Biochemist: A binder at this site has to cover small hydrophobic side chains on a helix while satisfying the charged ones around them. The target is a nucleotidyltransferase domain-containing protein from Chloroflexota, and the binder is a nanobody, numbered sequentially along its chain.

Target: MDSQTQPAVLAESEVALAAARERKQMLEQELDRFVKILVEQENPELILIFGSLVTGEIHEWSDIDLVVVQETELPFMKRLHHLRGLLQPQVGVDLLCYTPDEFDQMARERIFFKHEILGKGVVVYERGNPTMAGLRAGRLAHSRTRTH

Starting nanobody: DVQLVESGGGLVQAGGSLRLSCAASGFTFSKSSMYWGRQAPGKGREWVSGILVNTGEIAYASSVKGRFTISRDNAKNTLYLQMNNLKPEDTALYYCVKKKNGGGPGYRSPDDLAYWGQGTQVTVSS

Here is the predicted structure of the unmutated complex.
Amino acid sequence: MDSQTQPAVLAESEVALAAARERKQMLEQELDRFVKILVEQENPELILIFGSLVTGEIHEWSDIDLVVVQETELPFMKRLHHLRGLLQPQVGVDLLCYTPDEFDQMARERIFFKHEILGKGVVVYERGNPTMAGLRAGRLAHSRTRTH
Amino acid sequence: DVQLVESGGGLVQAGGSLRLSCAASGFTFSKSSMYWGRQAPGKGREWVSGILVNTGEIAYASSVKGRFTISRDNAKNTLYLQMNNLKPEDTALYYCVKKKNGGGPGYRSPDDLAYWGQGTQVTVSS
Repeated sequence: MDSQTQPAVLAESEVALAAARERKQMLEQELDRFVKILVEQENPELILIFGSLVTGEIHEWSDIDLVVVQETELPFMKRLHHLRGLLQPQVGVDLLCYTPDEFDQMARERIFFKHEILGKGVVVYERGNPTMAGLRAGRLAHSRTRTH
Repeated sequence: DVQLVESGGGLVQAGGSLRLSCAASGFTFSKSSMYWGRQAPGKGREWVSGILVNTGEIAYASSVKGRFTISRDNAKNTLYLQMNNLKPEDTALYYCVKKKNGGGPGYRSPDDLAYWGQGTQVTVSS
């Protein structure tokens, strides 16, 4: 193997597109697995995703961007360590974990969080709601508009 | 310890055939998508073909469709590329490729996202 820095590889459209479709399926399967484990073992209040899996701009190296809201006494970095040990991700994951109070505070006080995560994110699980995946996008978008 | 060892390259006249092999170890071969890539002299690397286990797709670069066939033997942990009707422009170093799963926050570079073998040279004379 060369120096791990490769000459610019022009996207071969058919092979690269096939790889992106494969990646999308891998990310969706891994997300489903994460949600099942989290719901069964952590009793979260809310799980949402953002980033490429929501925008649909999936390429062959795309990751999952995941936010978990749950009660915990752990410091922030210890939460991430705990959840990574539990999930044992098989794809790249950008993982954040907030308590409900922290989530509410971030939603009020941080422009990036409000705009990029709440405004563009999709809820894939909410405690007490029997209808979960996909349909929960309207709840985050609902905070901005009722009609859509 | 992912290891990918290509073989089967050589010098062949235009119109001829070669069969490349890639011996794989250090991972569950049957559950992994596998690719062939190549790099011609003075050019960047390009994808040649892929056999994709999650979607079930087999894909080829437009320049090799109908001439090259990717296949695998899971019992022998071996990936193959049958190359027929070879042309001088097929001259390149051919690589067996396995993509990594990706990892946590520090794992973002495309250069960190694949295992490439050492390559086997294919030279097609006119």

How do they meet?

Structural biologist: All structures and binding effects here are computed, not measured. The nanobody's Y35, W47, L52 and A59 cover a helical patch formed by target V15, A18 and A19. Its S33 and N54 hydrogen-bond to target E22, while E57 and K65 pair with target R21 and E14, respectively. CDR3 reaches the target's loops at E60, W61 and Q90.

Biochemist: What happens with N54T, K99L, G103E and D111E together?

Structural biologist: This variant is predicted to diminish binding. It has no reliable placement, so its contacts are unknown. In CDR3, leucine cannot keep K99's salt bridge to target E60, a possible cost, but the swaps cannot be separated. The starting design remains the parent sequence.

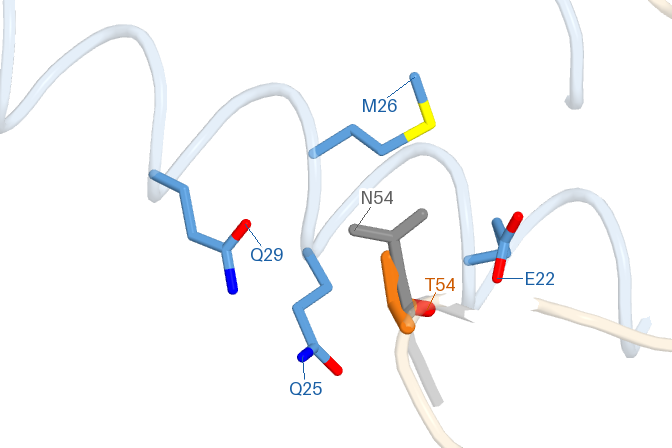
N54T on the earlier pose near target E22, Q25 and M26, with the old side chain gray, the new one orange and target residues blue. Only one of the repeated predictions is pictured each time, with dashes for its possible hydrogen bonds; the text counts only contacts that most of the models share.

Biochemist: And N54T with L52F, both in CDR2?

Structural biologist: That pair is expected to give a stronger binder and becomes the parent sequence. F52 keeps leucine's contacts with target A18 and E22 and adds A19, plausibly because a broad ring covers small side chains well. T54 retains the backbone hydrogen bonding to target E22 and Q25, and its hydroxyl also bonds to E22. Either swap could be responsible.

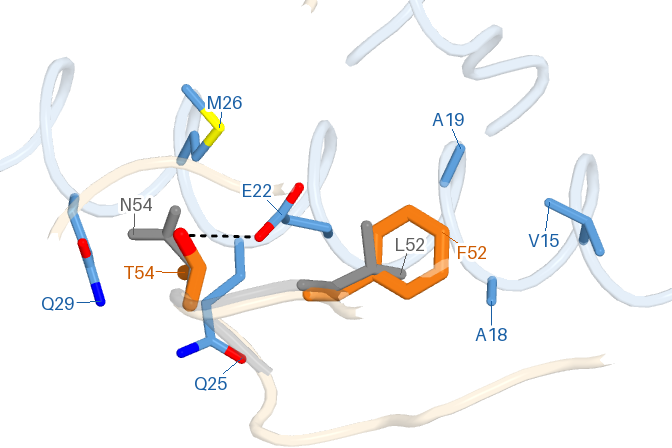
N54T and L52F beside target A18, A19, E22 and Q25.

Biochemist: What about T55Y and P110R?

Structural biologist: They are predicted to diminish binding sharply, leaving the pose uncertain. T55 rests against target E22, where tyrosine may be too bulky. P110 has no steady contact, though replacing it could loosen CDR3.

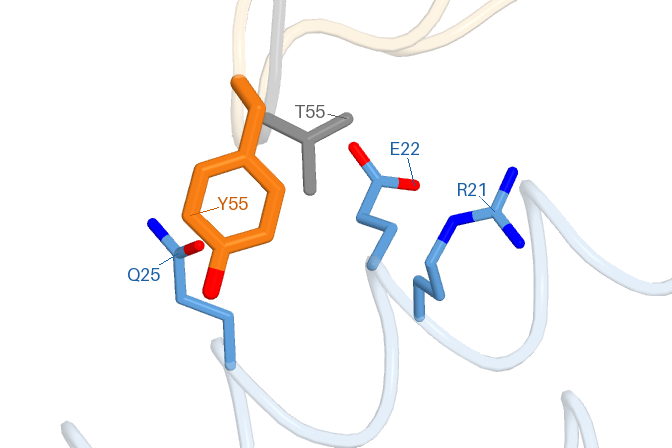
T55Y on the earlier pose near target R21, E22 and Q25.

Biochemist: T54A with A59M?

Structural biologist: A much weaker binder is expected, with no dependable pose. Alanine removes the hydroxyl that bonds to target E22, while methionine may crowd the spot where A59 meets target V15.

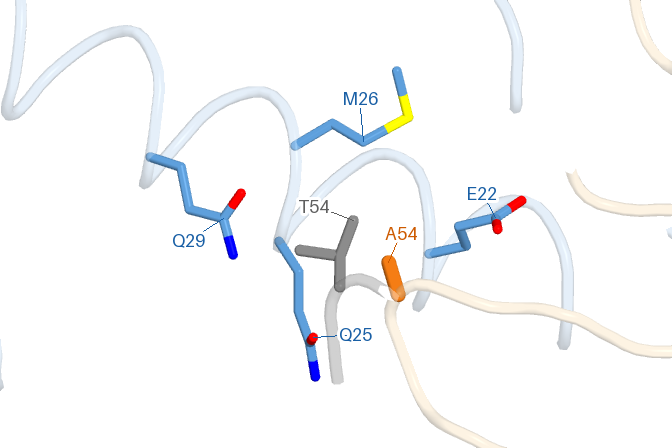
T54A near target E22, Q25 and M26.

Biochemist: How do T55N and R108H fare?

Structural biologist: They are predicted to diminish binding. N55 still lies against target E22, position 108 trades a glancing contact with target D63 for one with W61, and the nanobody's E57 gains packing on target A18. These contacts do not explain the decline.

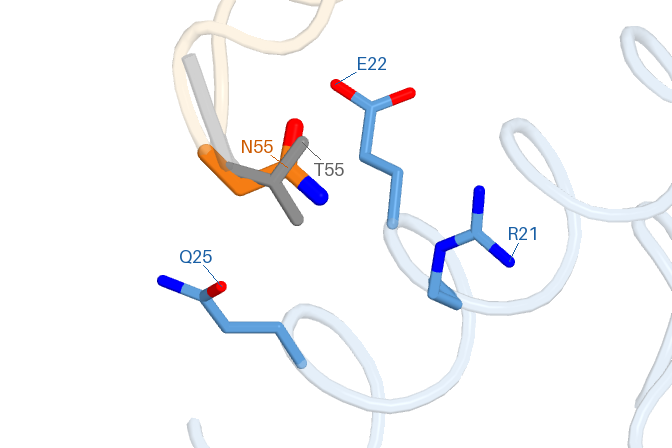
T55N beside target R21, E22 and Q25.

Biochemist: Suppose the swaps are A59L and G104D.

Structural biologist: That variant is expected to be a far weaker binder and cannot be placed reliably. Leucine may overfill the space beside target V15. G104 has no steady contact, but aspartate would add negative charge to a loop that approaches acidic target residues.

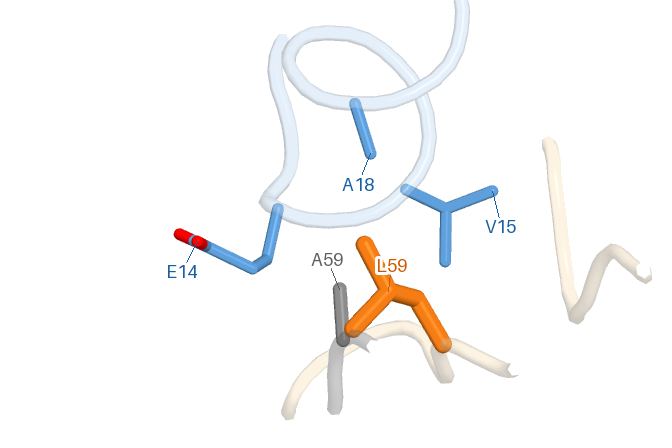
A59L near target E14, V15 and A18.

Biochemist: What of S33G in CDR1, together with F52L?

Structural biologist: The pair is predicted to diminish binding greatly. No clear pose emerges, but glycine cannot supply serine's hydrogen bond to target E22, and leucine gives up the ring covering target A19.

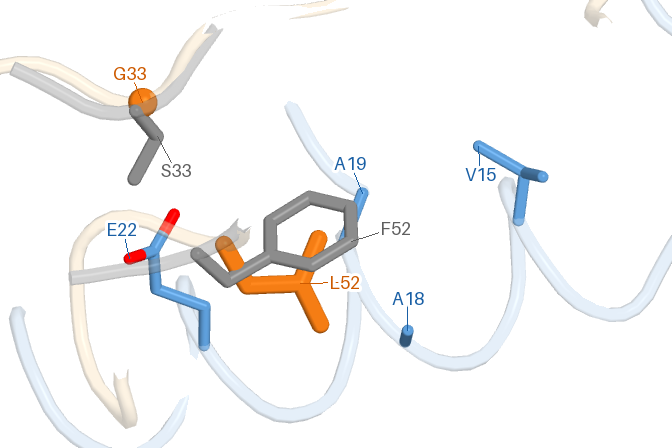
F52L and S33G on the earlier pose near target A18, A19 and E22.

Biochemist: Take Y35F, F52T, T54Y and G102S.

Structural biologist: Together they are expected to make a much weaker binder, of uncertain placement. Threonine at 52 offers the helix less surface, and tyrosine at 54 may not fit threonine's niche by target E22. The swaps at 35, over target V15 and A19, and at 102, grazing target Q90, could also contribute.

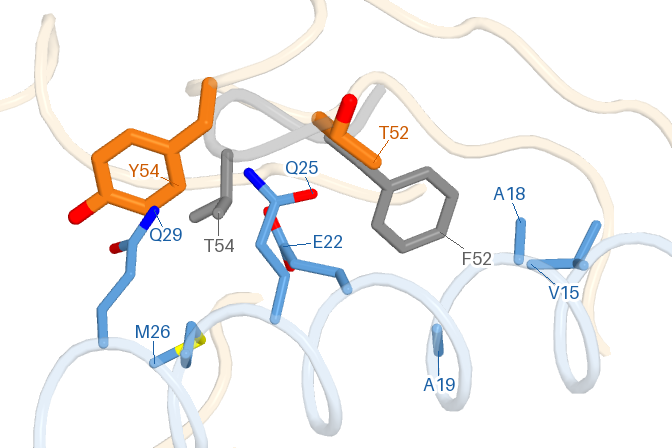
T54Y and F52T on the earlier pose near target A18, A19, E22 and Q25.

Biochemist: And V53Y, T55L, E57W and A59L, all in CDR2?

Structural biologist: These are predicted to diminish binding severely, and the pose is unresolved. Tryptophan forfeits E57's salt bridge to target R21. The added bulk may also displace the loop, including the V53 backbone that bonds to target E22.

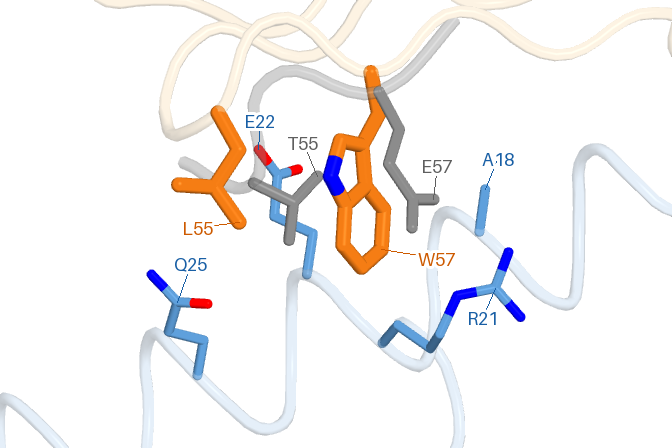
E57W and T55L on the earlier pose near target R21, E22 and Q25.

Biochemist: What do S33D, E57K, A59Y and K99M do?

Structural biologist: The expected result is a far weaker binder with no trustworthy pose. Repulsion is a plausible reason, since D33 would face target E22 and K57 would face target R21. The other swaps alter side chains lying against target V15 and W61.

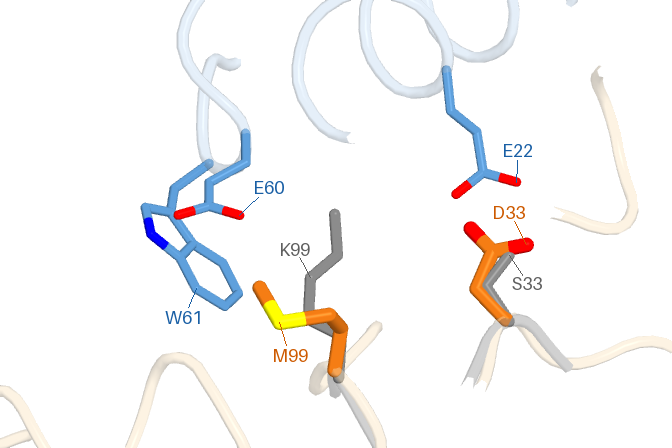
K99M and S33D on the earlier pose near target E22, E60 and W61.

Biochemist: How about Y35F with G103P?

Structural biologist: They are predicted to leave binding essentially unchanged, so the parent sequence stays. F35 keeps target V15 but loses A19, while P103 settles against target G92, which glycine only skims. The tyrosine hydroxyl appears dispensable here, unless proline offsets its loss.

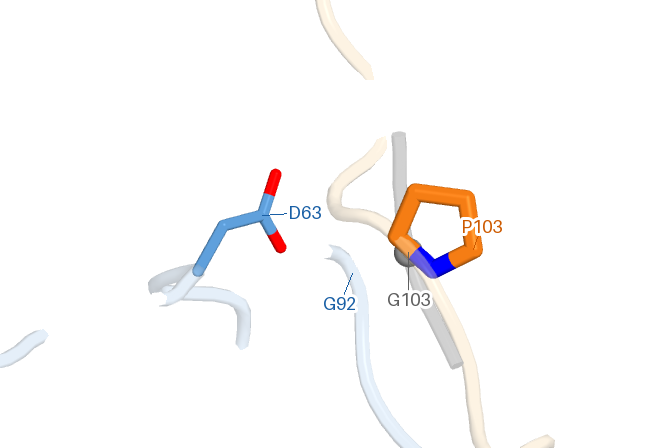
G103P near target D63 and G92.

Biochemist: And A59P with P105S?

Structural biologist: This pair is predicted to boost binding, and both swaps carry forward. Proline's compact ring extends the contact at 59 from target V15 to A18, and the nanobody's T55 gains hydrogen bonds to target E22. Neither residue at 105 contacts the target steadily, although an effect on loop shape is possible.

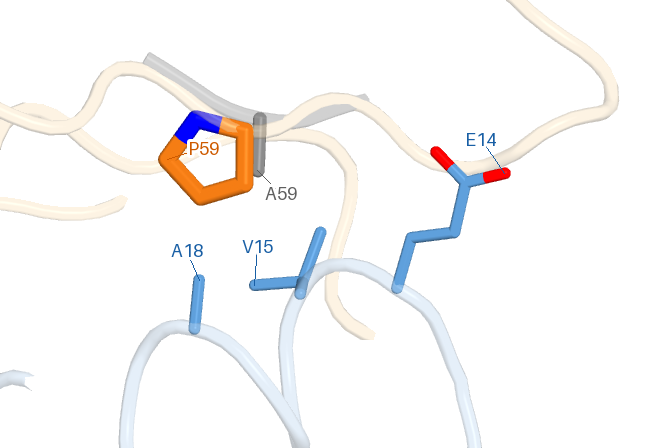
A59P beside target E14, V15 and A18.

Biochemist: What comes of Y35R, F52E, K99R and P110I?

Structural biologist: A much weaker binder is expected, and its placement is unclear. Charges replace the rings covering target V15, A18 and A19, and E52 would also sit near target E22, so both seem poorly matched. K99's salt bridge to target E60 and P110's contact with target A8 may be disturbed too.

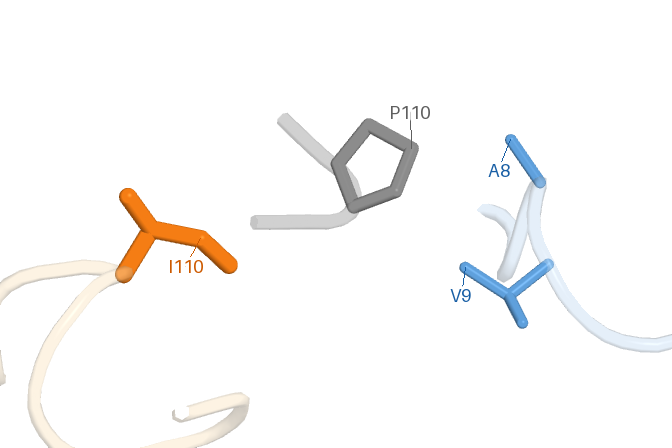
P110I on the earlier pose near target A8 and V9.

Biochemist: G106P and Y107K, in CDR3?

Structural biologist: Binding is predicted to stay about level, and neither swap is kept. Both positions lack steady contacts in the parent sequence. K107 still makes none, and P106 merely brushes target D63, R84, V93 and D94.

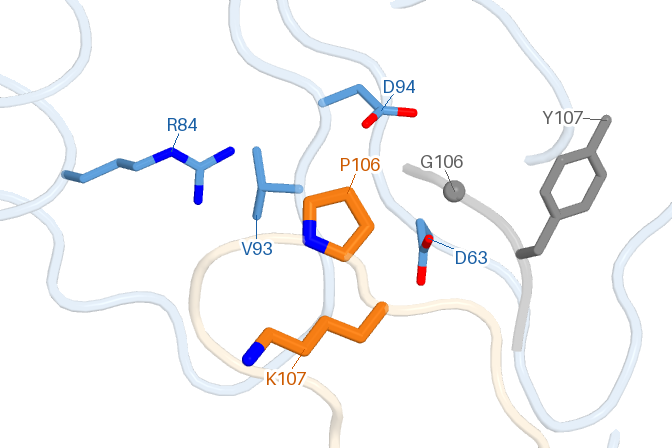
G106P and Y107K near target D63, R84, V93 and D94, with the old binder laid onto the new pose.

Biochemist: What about P59A, G103M, G104S and G106Y?

Structural biologist: This variant is expected to be a stronger binder and becomes the parent sequence. The pose shifts. Where G104 only grazes target G92, S104 hydrogen-bonds to target D63 and D94, a good role for a small hydroxyl. The nanobody's N101 and G102 gain bonds to target Q90, and S105 to the backbone of target W61. M103 and Y106 touch only lightly. Meanwhile, position 59 loses target A18, and T55 loses its bonds to target E22. The new CDR3 network probably outweighs those losses, though no swap is isolated.

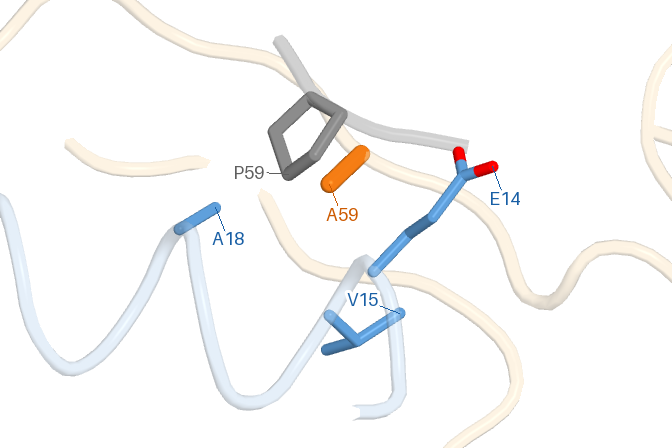
P59A beside target E14, V15 and A18.

Biochemist: And F52L with S104G?

Structural biologist: Those reversions are predicted to diminish binding steeply, with no settled pose. They remove both the ring over target A18 and A19 and the hydroxyl bonding to target D63 and D94, so the cost cannot be assigned to either alone.

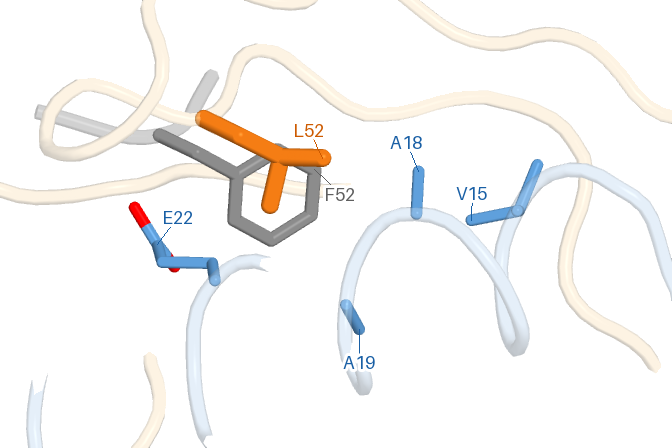
F52L near target A18, A19 and E22.

Biochemist: What about Y35F with A59G?

Structural biologist: That is expected to be a far weaker binder, again without a credible pose. Glycine removes the methyl group against target V15 and may loosen the backbone. Since Y35F is tolerated alongside G103P, suspicion falls on A59G, but the parent sequence differs and both swaps touch the same patch.

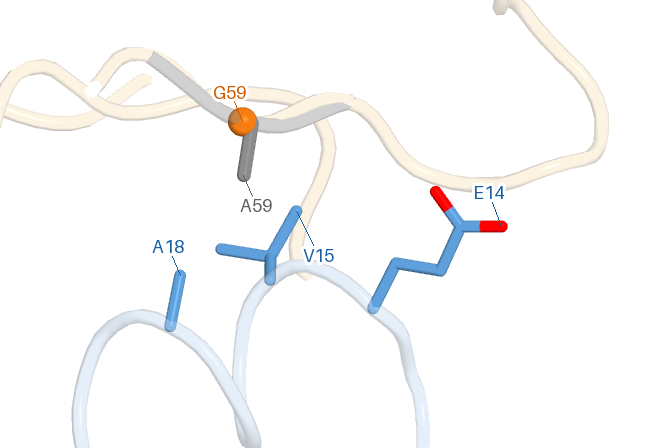
A59G on the earlier pose near target E14, V15 and A18.

Biochemist: Which design comes out best overall?

Structural biologist: The one carrying L52F, N54T, G103M, G104S, P105S and G106Y. It is expected to be a much stronger binder than the start, although confidence in its interface is only moderate.

Final nanobody: DVQLVESGGGLVQAGGSLRLSCAASGFTFSKSSMYWGRQAPGKGREWVSGIFVTTGEIAYASSVKGRFTISRDNAKNTLYLQMNNLKPEDTALYYCVKKKNGMSSYYRSPDDLAYWGQGTQVTVSS

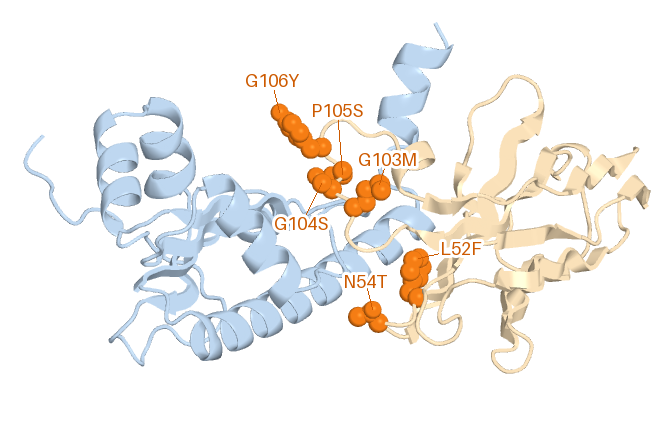
The final complex, with the target pale blue, the nanobody pale orange and side chains that differ from the start as orange spheres.

Biochemist: So what does this target want from a binder?

Structural biologist: The predictions favor aromatic side chains at nanobody positions 35, 47 and 52 over target V15, A18 and A19, with compact alanine or proline at 59. Around target E22, they favor small hydroxyl-bearing residues: S33, T54 and T55. The nanobody's E57 and K65 supply opposite charges for target R21 and E14. In CDR3, the favored design uses S104 for target D63 and D94, S105 for D63 and W61, and N101 and G102 for Q90, while K99, P110 and L113 lie against target W61.

Most swaps come in groups, so the cautions are inferences: avoid charges over the hydrophobic patch, like charges facing target R21 or E22, bulky residues at 54, 55 or 59, and glycine where a small side chain already makes a contact.